Mutating a minibinder against LptC

The target is LptC from a Planctomycetota bacterium, a periplasmic component of the ABC transporter that exports lipopolysaccharide. Its binding site pairs a partly hydrophobic helical surface with neighboring strands and loops that carry charged residues.

Target sequence: MIRASRGLAAAAALVLAALAGCGRPQATVRYMAGGPDEAVTYDAAVFQLARGNRVQFFLFRRTAAPVGEADPDHEIVLLELPERSTYGWVKDDNVPAYRWVRRQGRDLVWRGTSGQARMRAADAKQHMHLDFQATLEPLERTPGGAYVLQGGLRFSEDIVLAQGLMNRYGQWLLGLVGKKPPEPPPAPAKPPAPSAPGRAAGR

Starting binder, 73 residues: DFLTFKEFKKITQKIKPDLSESYIFLLFEIFRDNNGNLTSKSVEKLLDLSGYGFSEEVKRKYIDEIRKVERKR

Predicted starting complex, target first:
């Protein structure tokens, strides 16, 4: 409680100092069974280039518990798209998507079964805009029905956060779904040679 | 041996003053151990991953500042 800075629900909202005038990374959950759409606001939206001409996108947030329940720890969304999605929409099997919510010590996990996505270069260097929608279906132990996760938001290239998220959360998530971890970018042992990290940014 | 968030923030702002407090908080939260501590191992991993963001000079500055914090304790 103390050290984790409780950085918590309220402080995640305070991490939202960017909130005061900047767009917060946000996605929409649209339930297939009906009911109101739910907006989900993230603390980070980052990407990294991966081997095999792929791009890994991460959404991350710390979550607060509903009244009367234990505080969920976090949520992570991982999408991995081929670089060719800068040239047009990619669909279905080419939109692997996973969502994990850790809540009251339980893992709620959804896996993408269909969808579409497209990357576009953003206005600034080392940024990409990703438009996506993915139908997510719950794994065996996750209650509830399928829903669509949808977003049109800007991701920053951030190898440090993306690798941290993959190491802390991503491999756990992929283990839960029985999938091999996506290939990370080559780790730099030294400052990498001048490369074109913006190559996947579609410039 | 390990850093609190306050210490990590102070060191990081000195070395990379362009980083926002919210970004520094995310780094701490993602790289801390399960006990809430940013250990020397956590910092080494963070520094190793940050080739473009934290040059060898930046890594040296981090090590120097960590030693100062440890001496004060």

Binder helix 2 supplies most of the starting interface. Its Y23, L26, I30 and F31 cover target V160, L161, G164 and L165, while its E29 forms a salt bridge with target R62. None of these binders has been made or assayed, so all structures and outcomes are predictions. Each mutant is built from and compared with the reference, the best design so far.

The first mutant combines Y23→E in helix 2 with G51→W in helix 3, and predicted affinity falls sharply. In the reference, Y23 hydrogen-bonds to target D158 and rests against L161, while G51 only grazes target P188 and P191. The mutant cannot be placed reliably. Replacing an aromatic hydrogen-bond donor with a negative charge beside an aspartate is a plausible cause, though the bulky tryptophan may contribute.

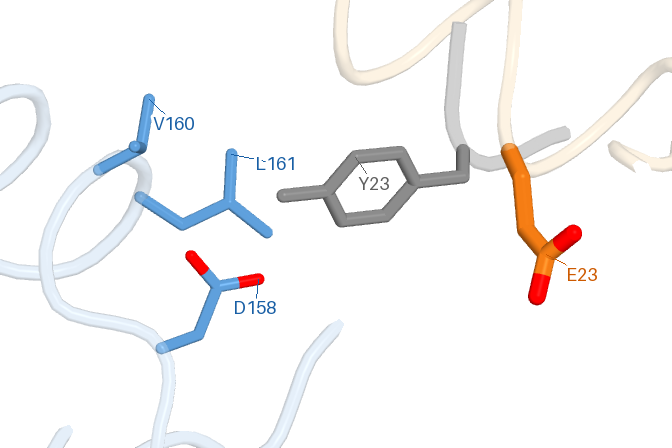
Y23→E laid onto the reference pose near target D158, V160 and L161, with the old side chain gray, the new one orange and target residues blue. Dashes in these pictures mark polar contacts in a single prediction; some don't hold up in repeat predictions, and the text doesn't count them.

S22→W in helix 2, together with L49→M in helix 3, ranks lower. S22 has no persistent contact in the reference, and L49 lies against target Q163. The mutant's binding position is uncertain, so added bulk and altered packing both remain possible explanations.

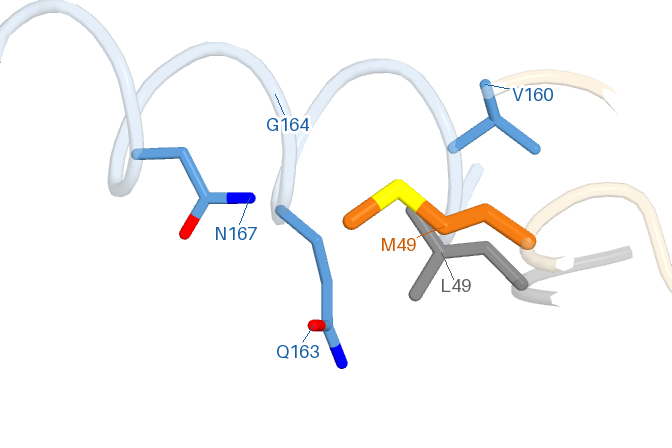
L49→M beside target V160, Q163, G164 and N167.

On its own, F31→A in helix 2 is predicted to be deleterious. The phenylalanine ring covers target V160 and G164, and without it no dependable pose emerges. Glycine leaves an open patch on a helix, which a ring can fill but alanine probably cannot reach.

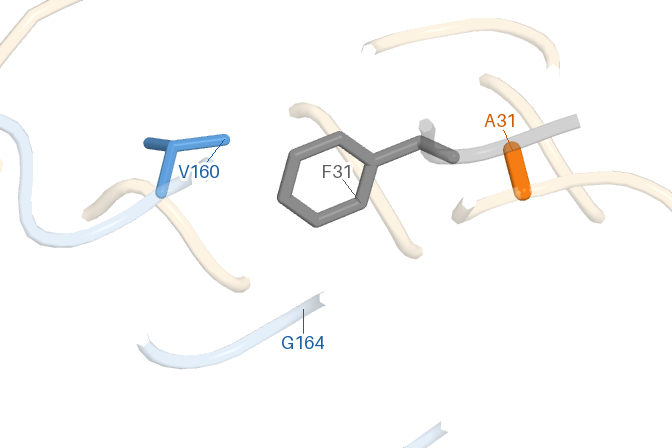
F31→A opposite target V160 and G164.

The mutant carrying L26→M in helix 2 and N35→Y in the following loop is inferior by the score. Methionine keeps leucine's contacts with target D43 and L161 and adds A44 as the pose shifts. Position 35 has no stable partner before or after. These contacts do not explain the decline.

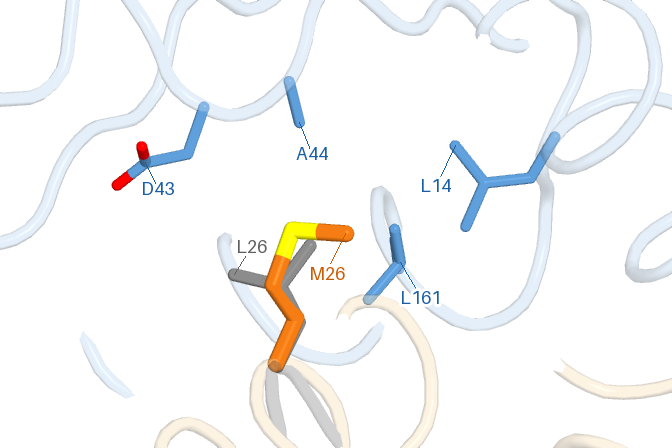
L26→M near target D43, A44 and L161, with the old binder laid onto the new pose.

Pairing L27→F in helix 2 with R32→Q in the loop is predicted to be highly damaging. L27 only brushes target V160 and L161, while R32 makes a backbone hydrogen bond to target R168 despite their like charges. Glutamine should ease that repulsion, yet the mutant has no reliable pose. The ring may crowd the interface, or the arginine may be useful.

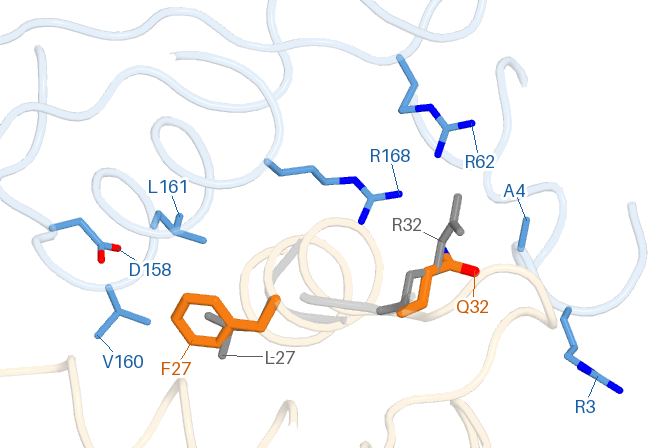
L27→F and R32→Q laid onto the reference pose, with target V160, L161 and R168.

With F25→I in helix 2, predicted affinity rises greatly. The phenylalanine has no lasting contact, whereas isoleucine sits against target R62 and V67. The binder shifts, bringing its F5, F28 and E29 onto target V67 and giving up the salt bridge from E29 to target R62. The smaller, branched side chain seems to let the binder settle against this target loop. This mutant becomes the reference.

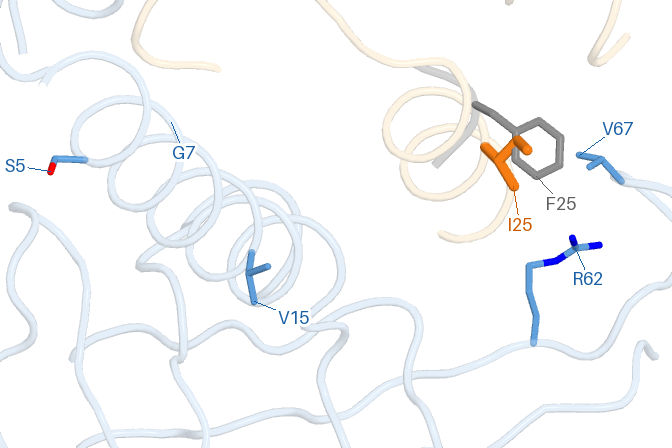
F25→I with target residues including R62 and V67.

Next come L26→F and L27→Y in helix 2, which together rank far lower. Position 26 keeps target D43 and F60 but loses L161, and position 27 moves from target L161 to V160. Binder Y23 also loses its hydrogen bond to target D158. Two adjacent rings may be too bulky to fit around target L161.

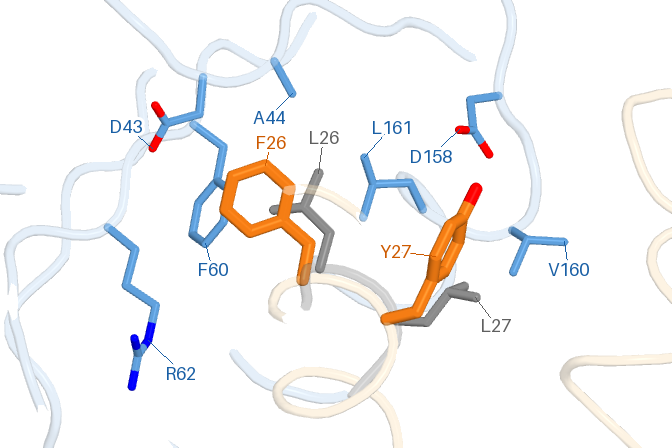
L26→F and L27→Y among target D43, F60, D158, V160 and L161.

In helix 3, K41→E with K45→W is predicted to be beneficial. K45 scarcely reaches target N167, but tryptophan lies against both Q163 and N167, and binder Y52 gains a contact with target R199. Position 41 has no consistent contact in either form. The broad indole ring, well suited to covering amide side chains, is the likelier contributor, although it is not tested alone. Both mutations are carried forward.

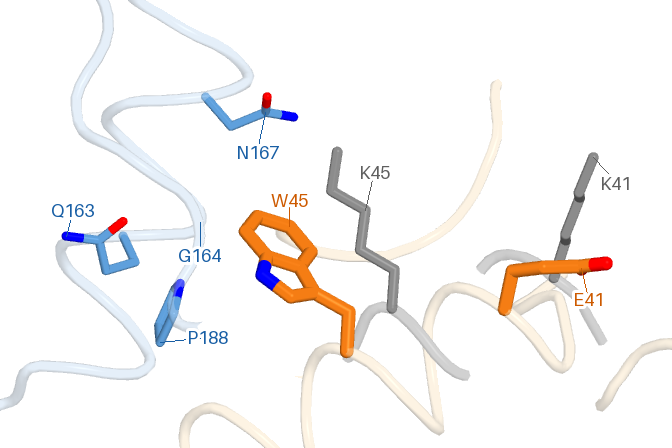
K45→W and K41→E with target Q163, G164, N167 and P188.

When I30→V and F31→G are combined in helix 2, predicted affinity falls steeply. I30 normally contacts target F60, G164 and L165, with a backbone hydrogen bond to R168, while F31 covers target V160 and G164. No trustworthy pose remains. Both mutations remove hydrophobic surface from the middle of the interface, and glycine may also loosen the helix.

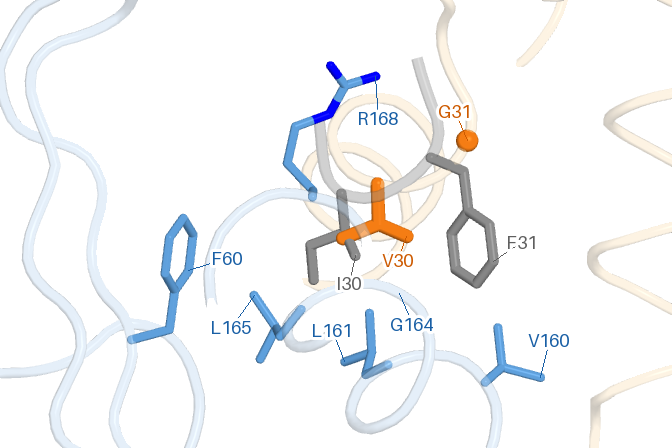
I30→V and F31→G facing target F60, V160, G164, L165 and R168.

The single mutation S50→M in helix 3 is predicted to be advantageous. Serine hardly meets target V160, whereas methionine packs against it, probably because a longer, nonpolar side chain suits the valine. The pose adjusts, and binder Y52 trades target R199 for P188. M50 joins the reference.

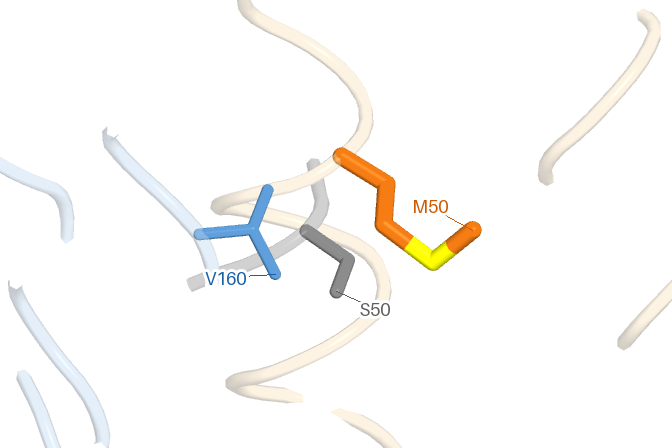
S50→M next to target V160.

A mutant with L26→N in helix 2 and Y52→K in helix 3 is superior by the score. Leucine touches target D43, F60 and L161. Asparagine keeps the F60 contact and hydrogen-bonds to target R62 and the backbone of D43. In the shifted pose, binder S22 also bonds to target R62, while E29 loses a salt bridge to that arginine, which had evidently re-formed. K52 gives up tyrosine's packing on target I159 and P188, only skimming I159. The new polar network plausibly outweighs these losses, though the two mutations are not separated. Both are kept.

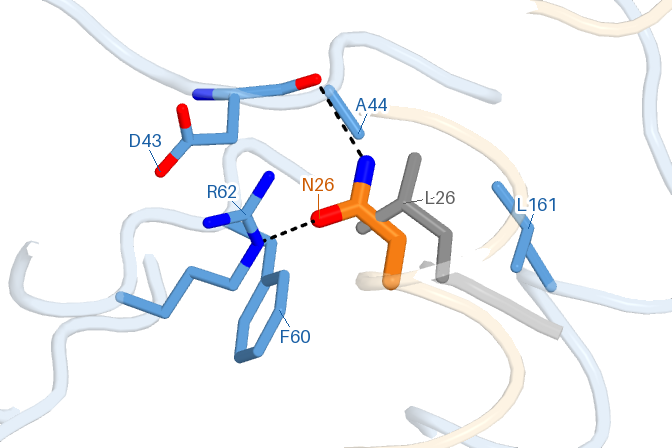
L26→N among target D43, A44, F60, R62 and L161.

Changing E29→R in helix 2 and N34→E in the loop is predicted to be strongly deleterious. E29 lies on target V67 and hydrogen-bonds to the backbone of G68, while N34 makes only glancing contact with target A70. The mutant's placement is unresolved. An arginine near target R62 could be repelled, but the new loop charge may matter too.

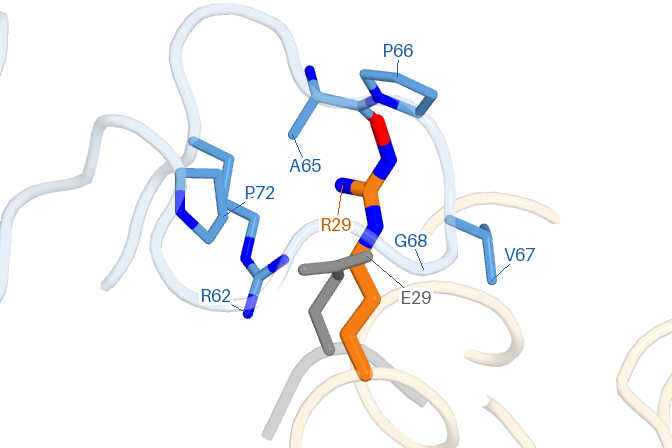
E29→R near target R62, V67, G68 and P72.

After S22→Y in helix 2, predicted affinity falls. Serine bonds to target R62 through both backbone and side chain, whereas tyrosine instead touches target R24. As the binder moves, N26 loses both its hydrogen bonds and F31 leaves target V160. A large ring apparently does not fit this compact polar network.

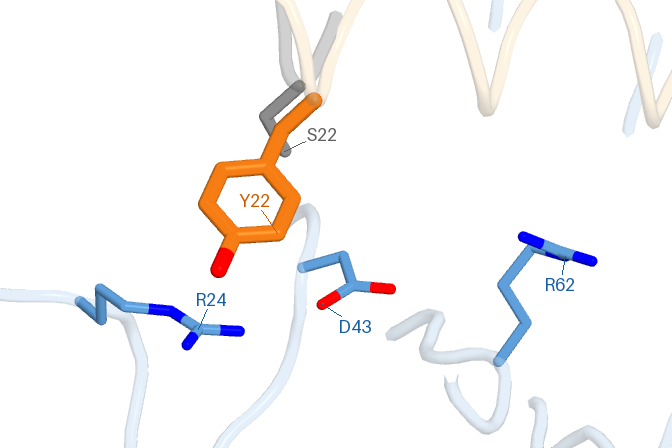
S22→Y with target R24, D43 and R62.

The combination of I25→P in helix 2 and K52→M in helix 3 ranks much lower. I25 rests on target R62 and V67, while K52 is only marginally in contact with target I159. The mutant has no convincing pose. Proline is the stronger suspect, since it removes the isoleucine side chain and lacks the backbone hydrogen-bond donor that a helix uses.

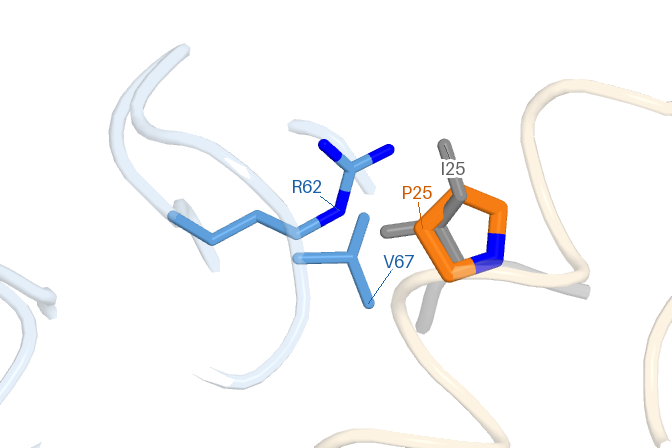
I25→P laid onto the reference pose beside target R62 and V67.

E29→Y in helix 2 with L49→F in helix 3 is far inferior by the score. Tyrosine leaves target V67 and G68 for F60, R62, P66 and P72, and hydrogen-bonds to target T63 and D73. F49 keeps target V160 and Q163 and adds G164. The pose shifts so that binder F5, I25 and F28 meet target P66, but the latter two lose target V67, and F31 loses target V160. The new contacts seem not to make up for those they displace.

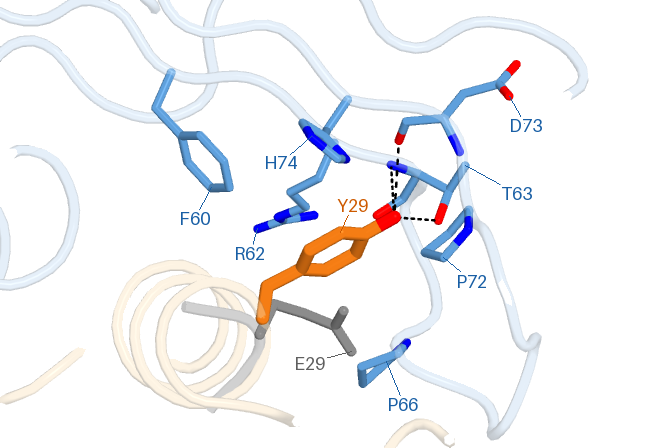
E29→Y among target F60, R62, T63, P66, P72 and D73.

The best design overall carries F25→I, L26→N, K41→E, K45→W, S50→M and Y52→K. It ranks far higher than the starting binder, and its interface is predicted with confidence.

Final sequence: DFLTFKEFKKITQKIKPDLSESYIINLFEIFRDNNGNLTSESVEWLLDLMGKGFSEEVKRKYIDEIRKVERKR

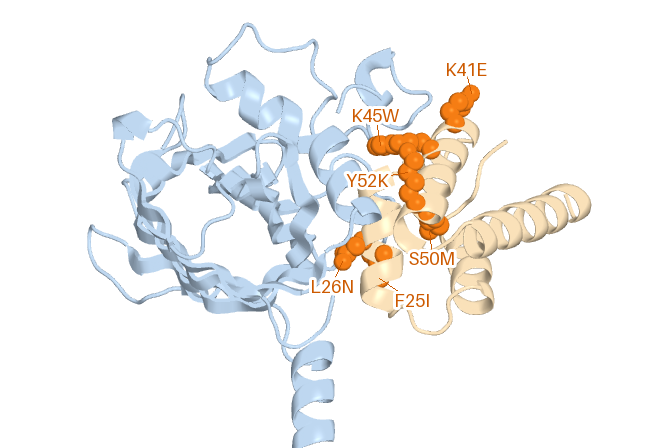
The whole final complex, with the target pale blue, the binder pale orange and side chains that differ from the start as orange spheres.

The predictions favor a binder that spans the target's helix and its V67 loop. Against the helix, they favor substantial hydrophobic side chains: binder I30 and F31 over target V160, G164 and L165, and binder Y23 and L27 on target L161, with the tyrosine also bonding to target D158. Helix 3 extends this surface with L49, a methionine at 50 near target V160 and, on the evidence of a paired mutation, a tryptophan at 45 over target Q163 and N167.

At the loop, the predictions prefer a compact, branched hydrophobic residue at binder position 25, with F5, F28 and E29 gathered around target V67. Near target D43 and R62, they favor small hydrogen-bonding residues at binder positions 22 and 26.

They disfavor large rings at binder position 22 and shortened side chains at 31. Paired mutations also caution against an acid at 23, proline at 25, aromatics at 26 and 27, and arginine or tyrosine at 29. An added contact is most promising when the core of the modelled interface stays in place.